Scientist: The surface this minibinder covers is a largely helical patch, with aromatic rings among charged side chains, on a DUF309 domain-containing protein from Symmachiella.

The target is: MQQISLPETWSQQDHLQWGRRLFEHGYYWESHEAWEHLWLELGRTSEEALTMKGMIKLAASAVKCREGNSTGAIRHASRAAELLRPGSNSVLFEDCNLKAARESAKRITESPPVDHVAPSDQPVPLPGLQI

The starting binder is: MSEREELRRKFVIAAQLVLTISEEGVLKNLSKTLRRIIEKYGKAARENEEVRRALEKGDAEALYEALRKVAKKFGIDKIIEAYAEVVLERAERR

Predicted starting complex, target first:
Amino acid sequence: MQQISLPETWSQQDHLQWGRRLFEHGYYWESHEAWEHLWLELGRTSEEALTMKGMIKLAASAVKCREGNSTGAIRHASRAAELLRPGSNSVLFEDCNLKAARESAKRITESPPVDHVAPSDQPVPLPGLQI
Amino acid sequence: MSEREELRRKFVIAAQLVLTISEEGVLKNLSKTLRRIIEKYGKAARENEEVRRALEKGDAEALYEALRKVAKKFGIDKIIEAYAEVVLERAERR
């Protein structure tokens, strides 16, 4: 029986996409974790690190929405909108829709979807969040 | 999604369902937060009677369905789908 060959090492782009797919399936805490590890590699003040931090804050806002915490959700979404600036040219984010992510953060700031409370181990995607 | 893309996705998911039951599964190394859940799935899958019967018969479809049931019970089915999507996207990058 042939042995299945696994990838040796994921690239930074693979780790970004891992967090994105977790996010899309409603695993917001886990997405936050995956992206935080990547963020630490990118350098504190680089444009890539600031953009990554913006996505991390969007995931943190989604966690607060799932907890029913409007104040926390708005605070994190406001930070996400500040950090997710239009016009990023980084190759790392070329498959991301950063404009849609920023608009999702803005929508949470205006009207956080805090009526979708669920246990953290039973993820449910929040309506209207895009990345 | 085309029938070809759907079949390829199902194949990747099935492979990850199987690989994740081993001690050498990649998913355990990707996240400390998810490791405990992944390990619980692996133990449950190795002990599952439907899984054992499917392996003994060499019945790939029965194995896939049995593993999917176990994965869903532990909330890991969507994690495996997320991983499969990354694998497919990685294969398309050149």

Colleague: The binder's sixth helix makes most of the contact, lying across the target's Trp10, Trp18, Arg21 and His25. All structures and binding outcomes here are computed, not measured.

Scientist: In the first round, does the Gly75→Phe/Ala82→His variant bind less well than the starting design?

Colleague: Yes, far less well, the prediction says. Gly75 grazes the target's Tyr27 and Ala82 rests against its Arg21. The variant has no reliable modelled placement, so crowding by the new rings is only a guess.

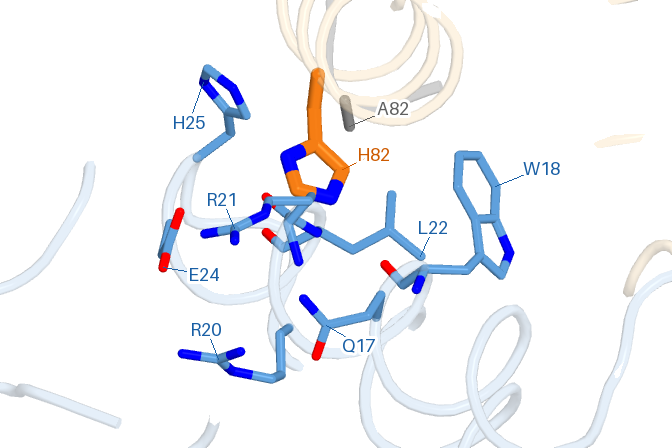
Ala82→His overlaid on the earlier pose near target Trp18, Arg21 and His25, with the old side chain gray, the new orange and the target blue. The close-ups each come from a single predicted structure, whose polar contacts are dashed; a bond that most other predictions lack is treated as absent in the text.

Scientist: What does Thr33→Leu/Glu89→Gln do to binding?

Colleague: Predicted binding becomes much weaker. Thr33 has no lasting contact, but Glu89 hydrogen-bonds to target Gln17 and forms a salt bridge with Arg21. Neutral glutamine cannot supply that charge, a possible cause, though the variant's position is uncertain.

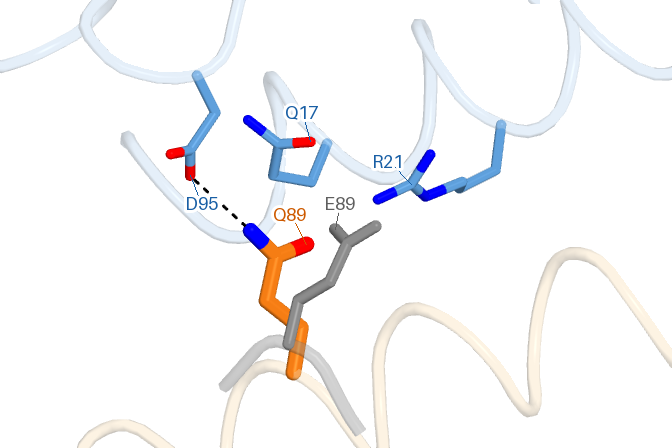
Glu89→Gln near target Gln17 and Arg21.

Scientist: With Gly25→Asn/Asn29→Asp, is binding tightened or loosened?

Colleague: Tightened, by the look of the model, so both replacements stay. Neither original residue holds the target steadily. Now Asn25 leans on target Trp10, while Asp29 hydrogen-bonds to target Trp18 and His37 and touches its Glu33 and Ala34. A carboxylate suits those rings' NH groups, though either replacement could be helping.

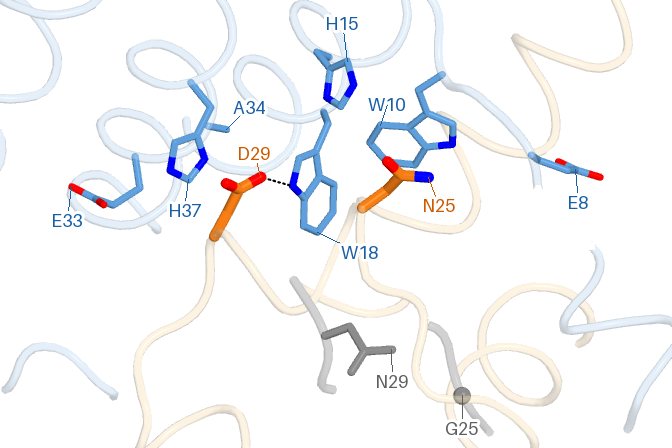
Gly25→Asn/Asn29→Asp, with the old binder overlaid on the new pose, near target Trp10, Trp18 and His37.

Scientist: Would the binder do better or worse after Thr33→Tyr/Leu34→Ile?

Colleague: Worse, by prediction. Tyr33 reaches target Asp121, and Ile34 adds target Tyr27 to leucine's contact with Glu30. But the binder's Ile79 leaves target Leu22, so the new packing may come at the expense of the old.

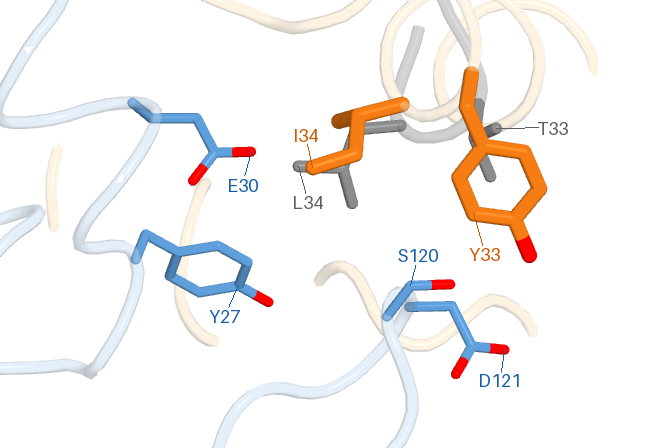
Thr33→Tyr/Leu34→Ile near target Tyr27, Glu30 and Asp121.

Scientist: Might Leu30→Phe/Lys78→Glu be expected to bind more poorly?

Colleague: Yes, much poorer binding is expected. Leu30 sits against target Glu30, and Lys78 against target His25. With no dependable pose for the variant, the added bulk and the reversed charge both remain suspects.

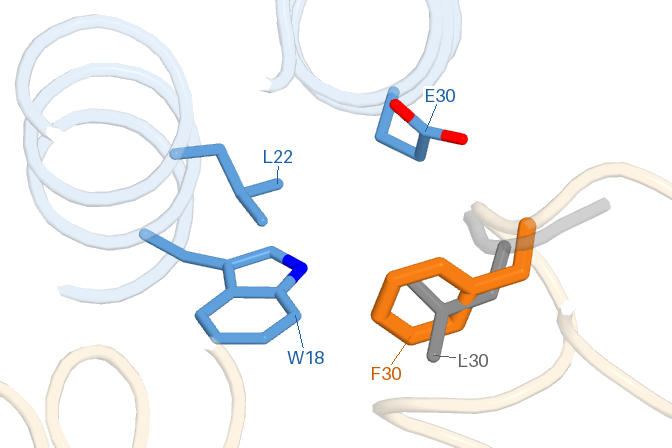
Leu30→Phe near target Trp18, Leu22 and Glu30.

Scientist: Does Ala82→Thr/Arg90→Lys bind less well than the best design so far?

Colleague: Yes, far less well in the model. Beyond alanine's contact with target Arg21, Thr82 meets Trp18, Leu22 and His25, perhaps crowding them. Lys90 keeps arginine's salt bridge to target Asp14 but loses its hold on Glu8 and Trp10.

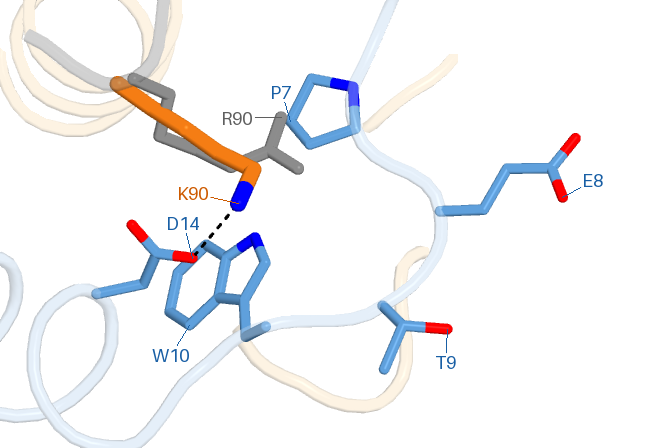
Arg90→Lys near target Glu8, Trp10 and Asp14.

Scientist: What consequence does Val26→Tyr have?

Colleague: Computed binding becomes much weaker. Valine fits against target Trp18, whereas tyrosine lies against Trp10 instead, and the binder's Ile79 loses target Leu22. I infer that the large ring cannot fit where valine does.

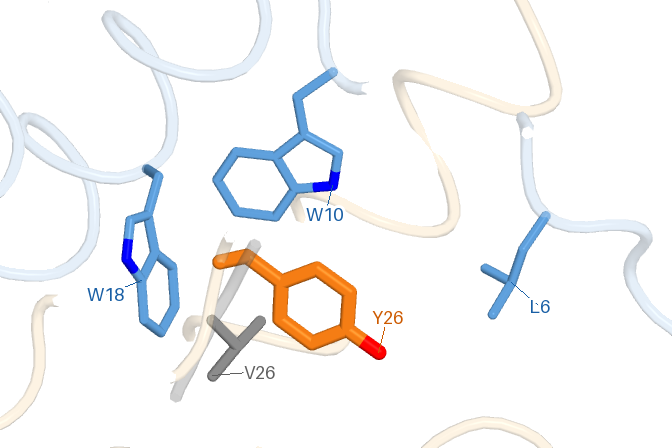
Val26→Tyr near target Trp10 and Trp18.

Scientist: Does Val87→Leu/Arg90→Met tighten or loosen binding?

Colleague: It is predicted to tighten it, and both are carried forward. Leu87 reaches target Leu6, which valine does not. Met90 gives up the salt bridges to target Glu8 and Asp14 but still lies against Trp10 and Asp14. Nonpolar packing may outweigh exposed charge pairs here, though the credit cannot be divided.

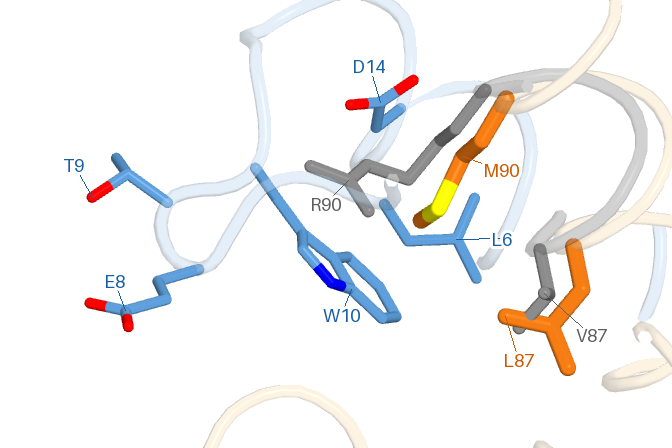
Val87→Leu/Arg90→Met near target Leu6, Trp10 and Asp14.

Scientist: Is binding better or worse after Thr33→Glu?

Colleague: Better, in the prediction, and it joins the best design so far. Threonine only brushes target Asp121, and glutamate puts a like charge near it, which would normally repel. The contacts don't explain this gain.

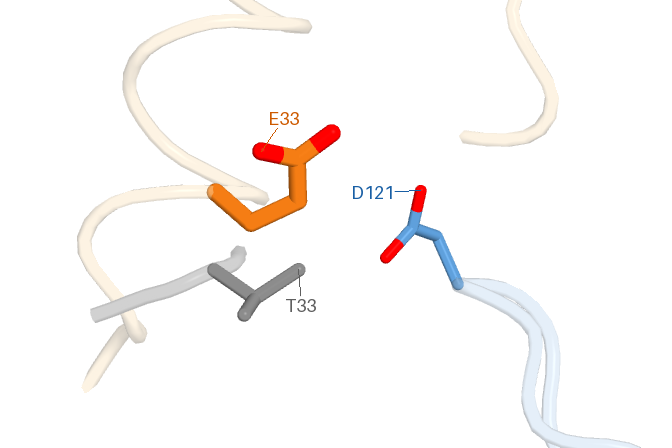
Thr33→Glu near target Asp121.

Scientist: Should we expect poorer binding from Lys28→Glu?

Colleague: Yes, poorer binding is expected. Lysine just skims target His15 and His37, and glutamate makes no lasting contact. Such faint contacts explain little, though a positive charge may suit a binder facing so many acidic residues.

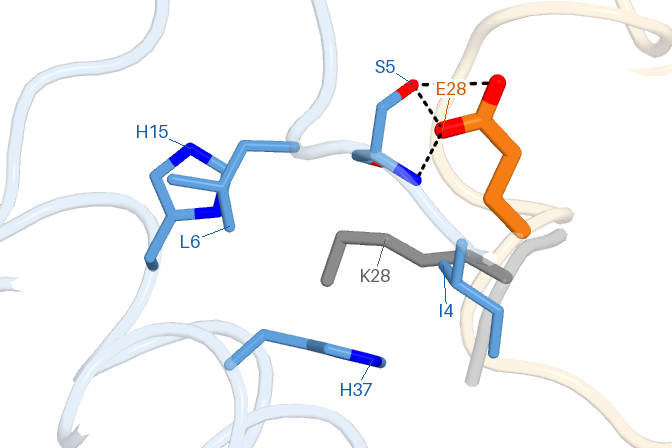
Lys28→Glu near target His15 and His37.

Scientist: Does the Lys78→Phe/Tyr83→Phe variant bind less well?

Colleague: Yes, far less well, as modelled. Phe78 keeps target His25 and adds Tyr27, while Phe83 keeps target Trp10 and Trp18 and adds Leu6. The binder's Asp29 slips off target Glu33, but the contacts hardly account for so large a drop.

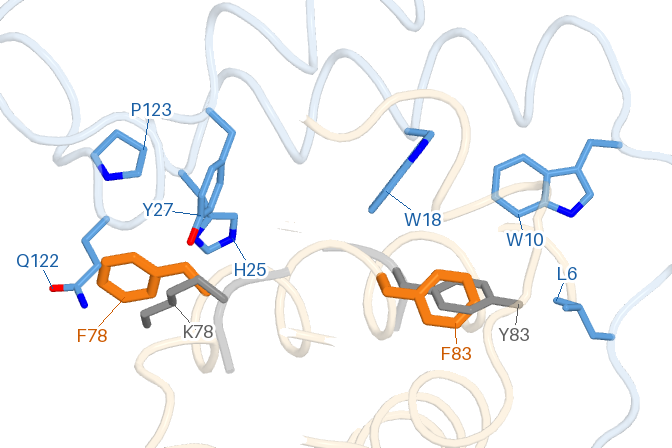
Lys78→Phe/Tyr83→Phe near target Trp10, Trp18, His25 and Tyr27.

Scientist: What effect does Arg94→Met have?

Colleague: Essentially none is predicted, so arginine stays. At the binder's very end, it scarcely reaches target Thr9 and Asp14, and methionine holds nothing steadily. There seems little to lose here.

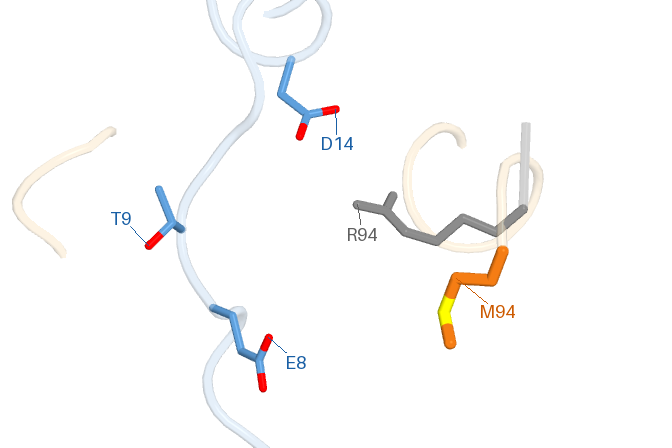
Arg94→Met near target Thr9 and Asp14.

Scientist: With Ile79→Gln/Arg93→Gln, is binding tighter or looser?

Colleague: Much looser, the model suggests. Ile79 offers target Tyr27 a nonpolar surface, and Arg93 lies along target Gln13 and pairs with Asp14. Glutamine is poorly suited to either role, but the variant's pose is too uncertain to show what happens.

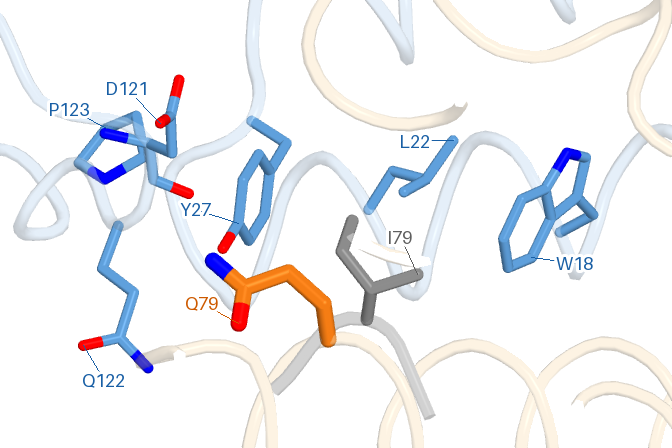
Ile79→Gln overlaid on the earlier pose near target Leu22 and Tyr27.

Scientist: Would Ser22→Phe/Lys28→Tyr bind better or worse?

Colleague: Far worse, by prediction. Position 22 makes no regular contact either way, and Tyr28 only skims target His37. Meanwhile the binder's Asn25 leaves target Trp10 and its Arg93 leaves target Gln13, so the rings may disturb the fit indirectly.

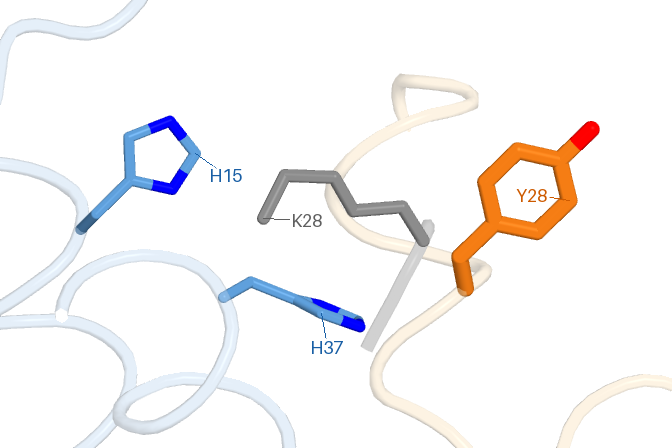
Lys28→Tyr near target His15 and His37.

Scientist: Might Lys78→Tyr/Ala82→Tyr bind more poorly?

Colleague: Yes, much more poorly, we should expect. The original residues rest on target His25 and Arg21, and the variant finds no convincing placement. Every enlargement of Ala82 has accompanied a large predicted loss, suggesting tight space, though always alongside another replacement.

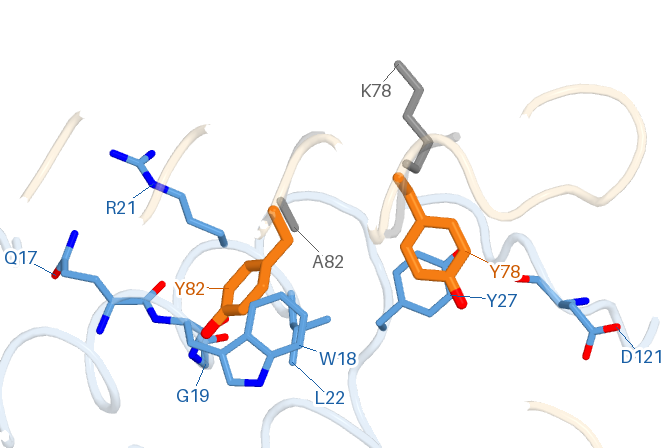
Lys78→Tyr/Ala82→Tyr overlaid on the earlier pose near target Trp18, Arg21 and Tyr27.

Scientist: Does Asp29→Tyr/Glu33→Ile bind less well than the best design so far?

Colleague: Yes, predicted binding is far weaker. Tyr29 touches the target's Glu33 and His37 but loses aspartate's hydrogen bonds to Trp18 and His37, a plausible cost. Ile33 makes no steady contact and removes the glutamate favored earlier.

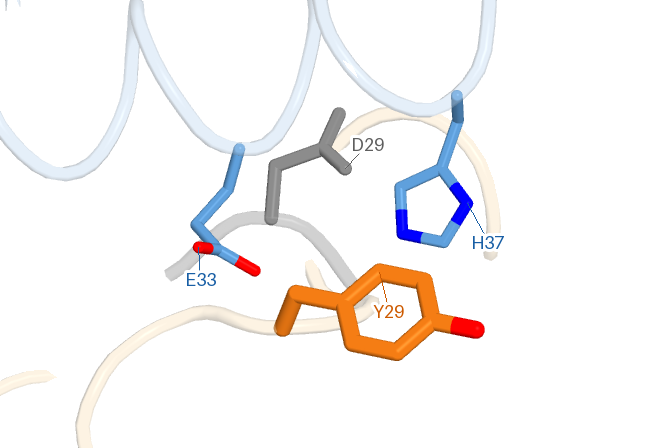
Asp29→Tyr, with the old binder overlaid on the new pose, near target Glu33 and His37.

Scientist: What follows from Asp29→Asn/Glu89→Trp?

Colleague: Modelled binding becomes weaker. Asn29 keeps the hydrogen bond to target Trp18 but not to His37. Trp89 spreads over target Gln13, Asp14 and Gln17 and bonds to Asp95, yet forfeits the Arg21 salt bridge. The binder's Arg93 also loses target Asp14, so the new packing apparently fails to repay the polar losses.

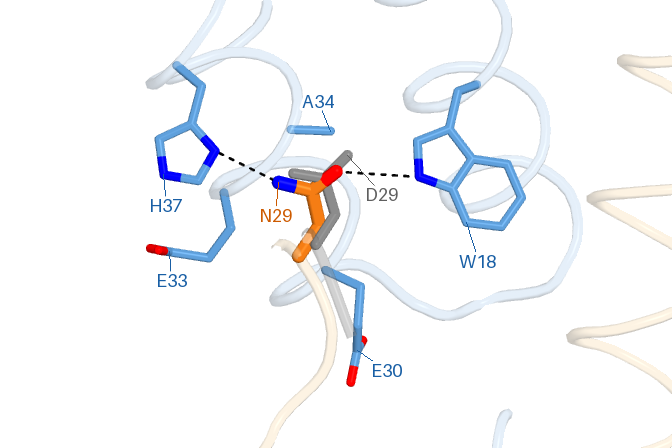
Asp29→Asn near target Trp18 and His37.

Scientist: Is binding tightened or loosened by Tyr83→Val/Glu89→Met?

Colleague: Greatly loosened, by the look of the prediction. The smaller Val83 touches target Trp18 but no longer Trp10. Met89 stays against target Gln17, without the hydrogen bond or the Arg21 salt bridge. Either loss could matter.

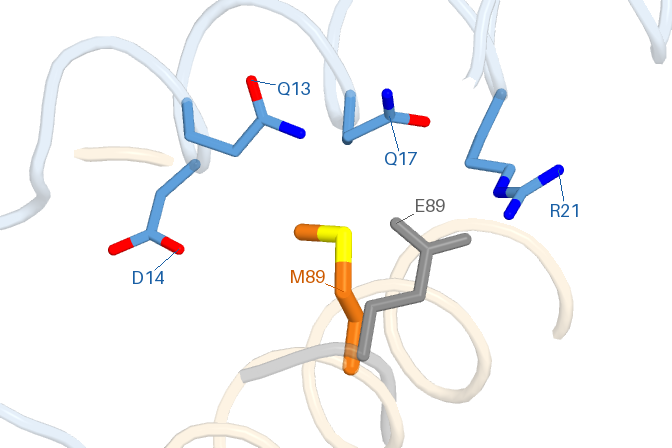
Glu89→Met near target Gln17 and Arg21.

Scientist: And would Ser22→Gly/Asn25→Gly be better or worse?

Colleague: Worse, the model indicates. Position 22 still holds nothing, and Gly25 loses asparagine's contact with target Trp10. Glycines may also make this stretch too flexible.

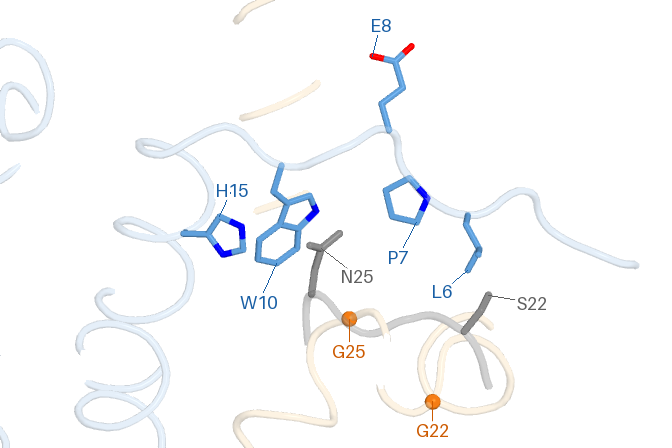
Ser22→Gly/Asn25→Gly near target Trp10 and His15.

Scientist: Which design comes out best overall?

Colleague: The one carrying Gly25→Asn/Asn29→Asp/Thr33→Glu/Val87→Leu/Arg90→Met. It is predicted to bind far better than the start, with a confidently modelled interface.

Its sequence is: MSEREELRRKFVIAAQLVLTISEENVLKDLSKELRRIIEKYGKAARENEEVRRALEKGDAEALYEALRKVAKKFGIDKIIEAYAEVLLEMAERR

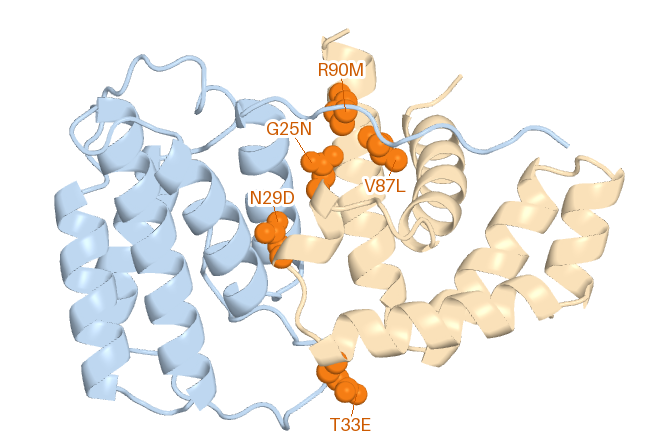
The whole final complex, with the target pale blue, the binder pale orange and the side chains that differ from the start as orange spheres.

Scientist: So what does this target want from a binder?

Colleague: The predictions favor close packing around the target's Trp10 and Trp18, supplied by the binder's Asn25, Val26, Tyr83, Val86 and Met90, with leucine at 87 and Ile79 against target Tyr27. Around that core they favor matched polar partners: Asp29 for target Trp18 and His37, Glu89 for target Gln17 and Arg21, and Arg93 for target Asp14. They also prefer Lys28 and Glu33 on the binder, for unclear reasons, while position 94 looks tolerant.

They argue against a large ring at 26 and, less certainly because those replacements came in pairs, against enlarging Ala82, replacing Lys78, or removing the carboxylates at 29 and 89. Extra contact from a bulkier side chain is not enough if it costs the existing fit.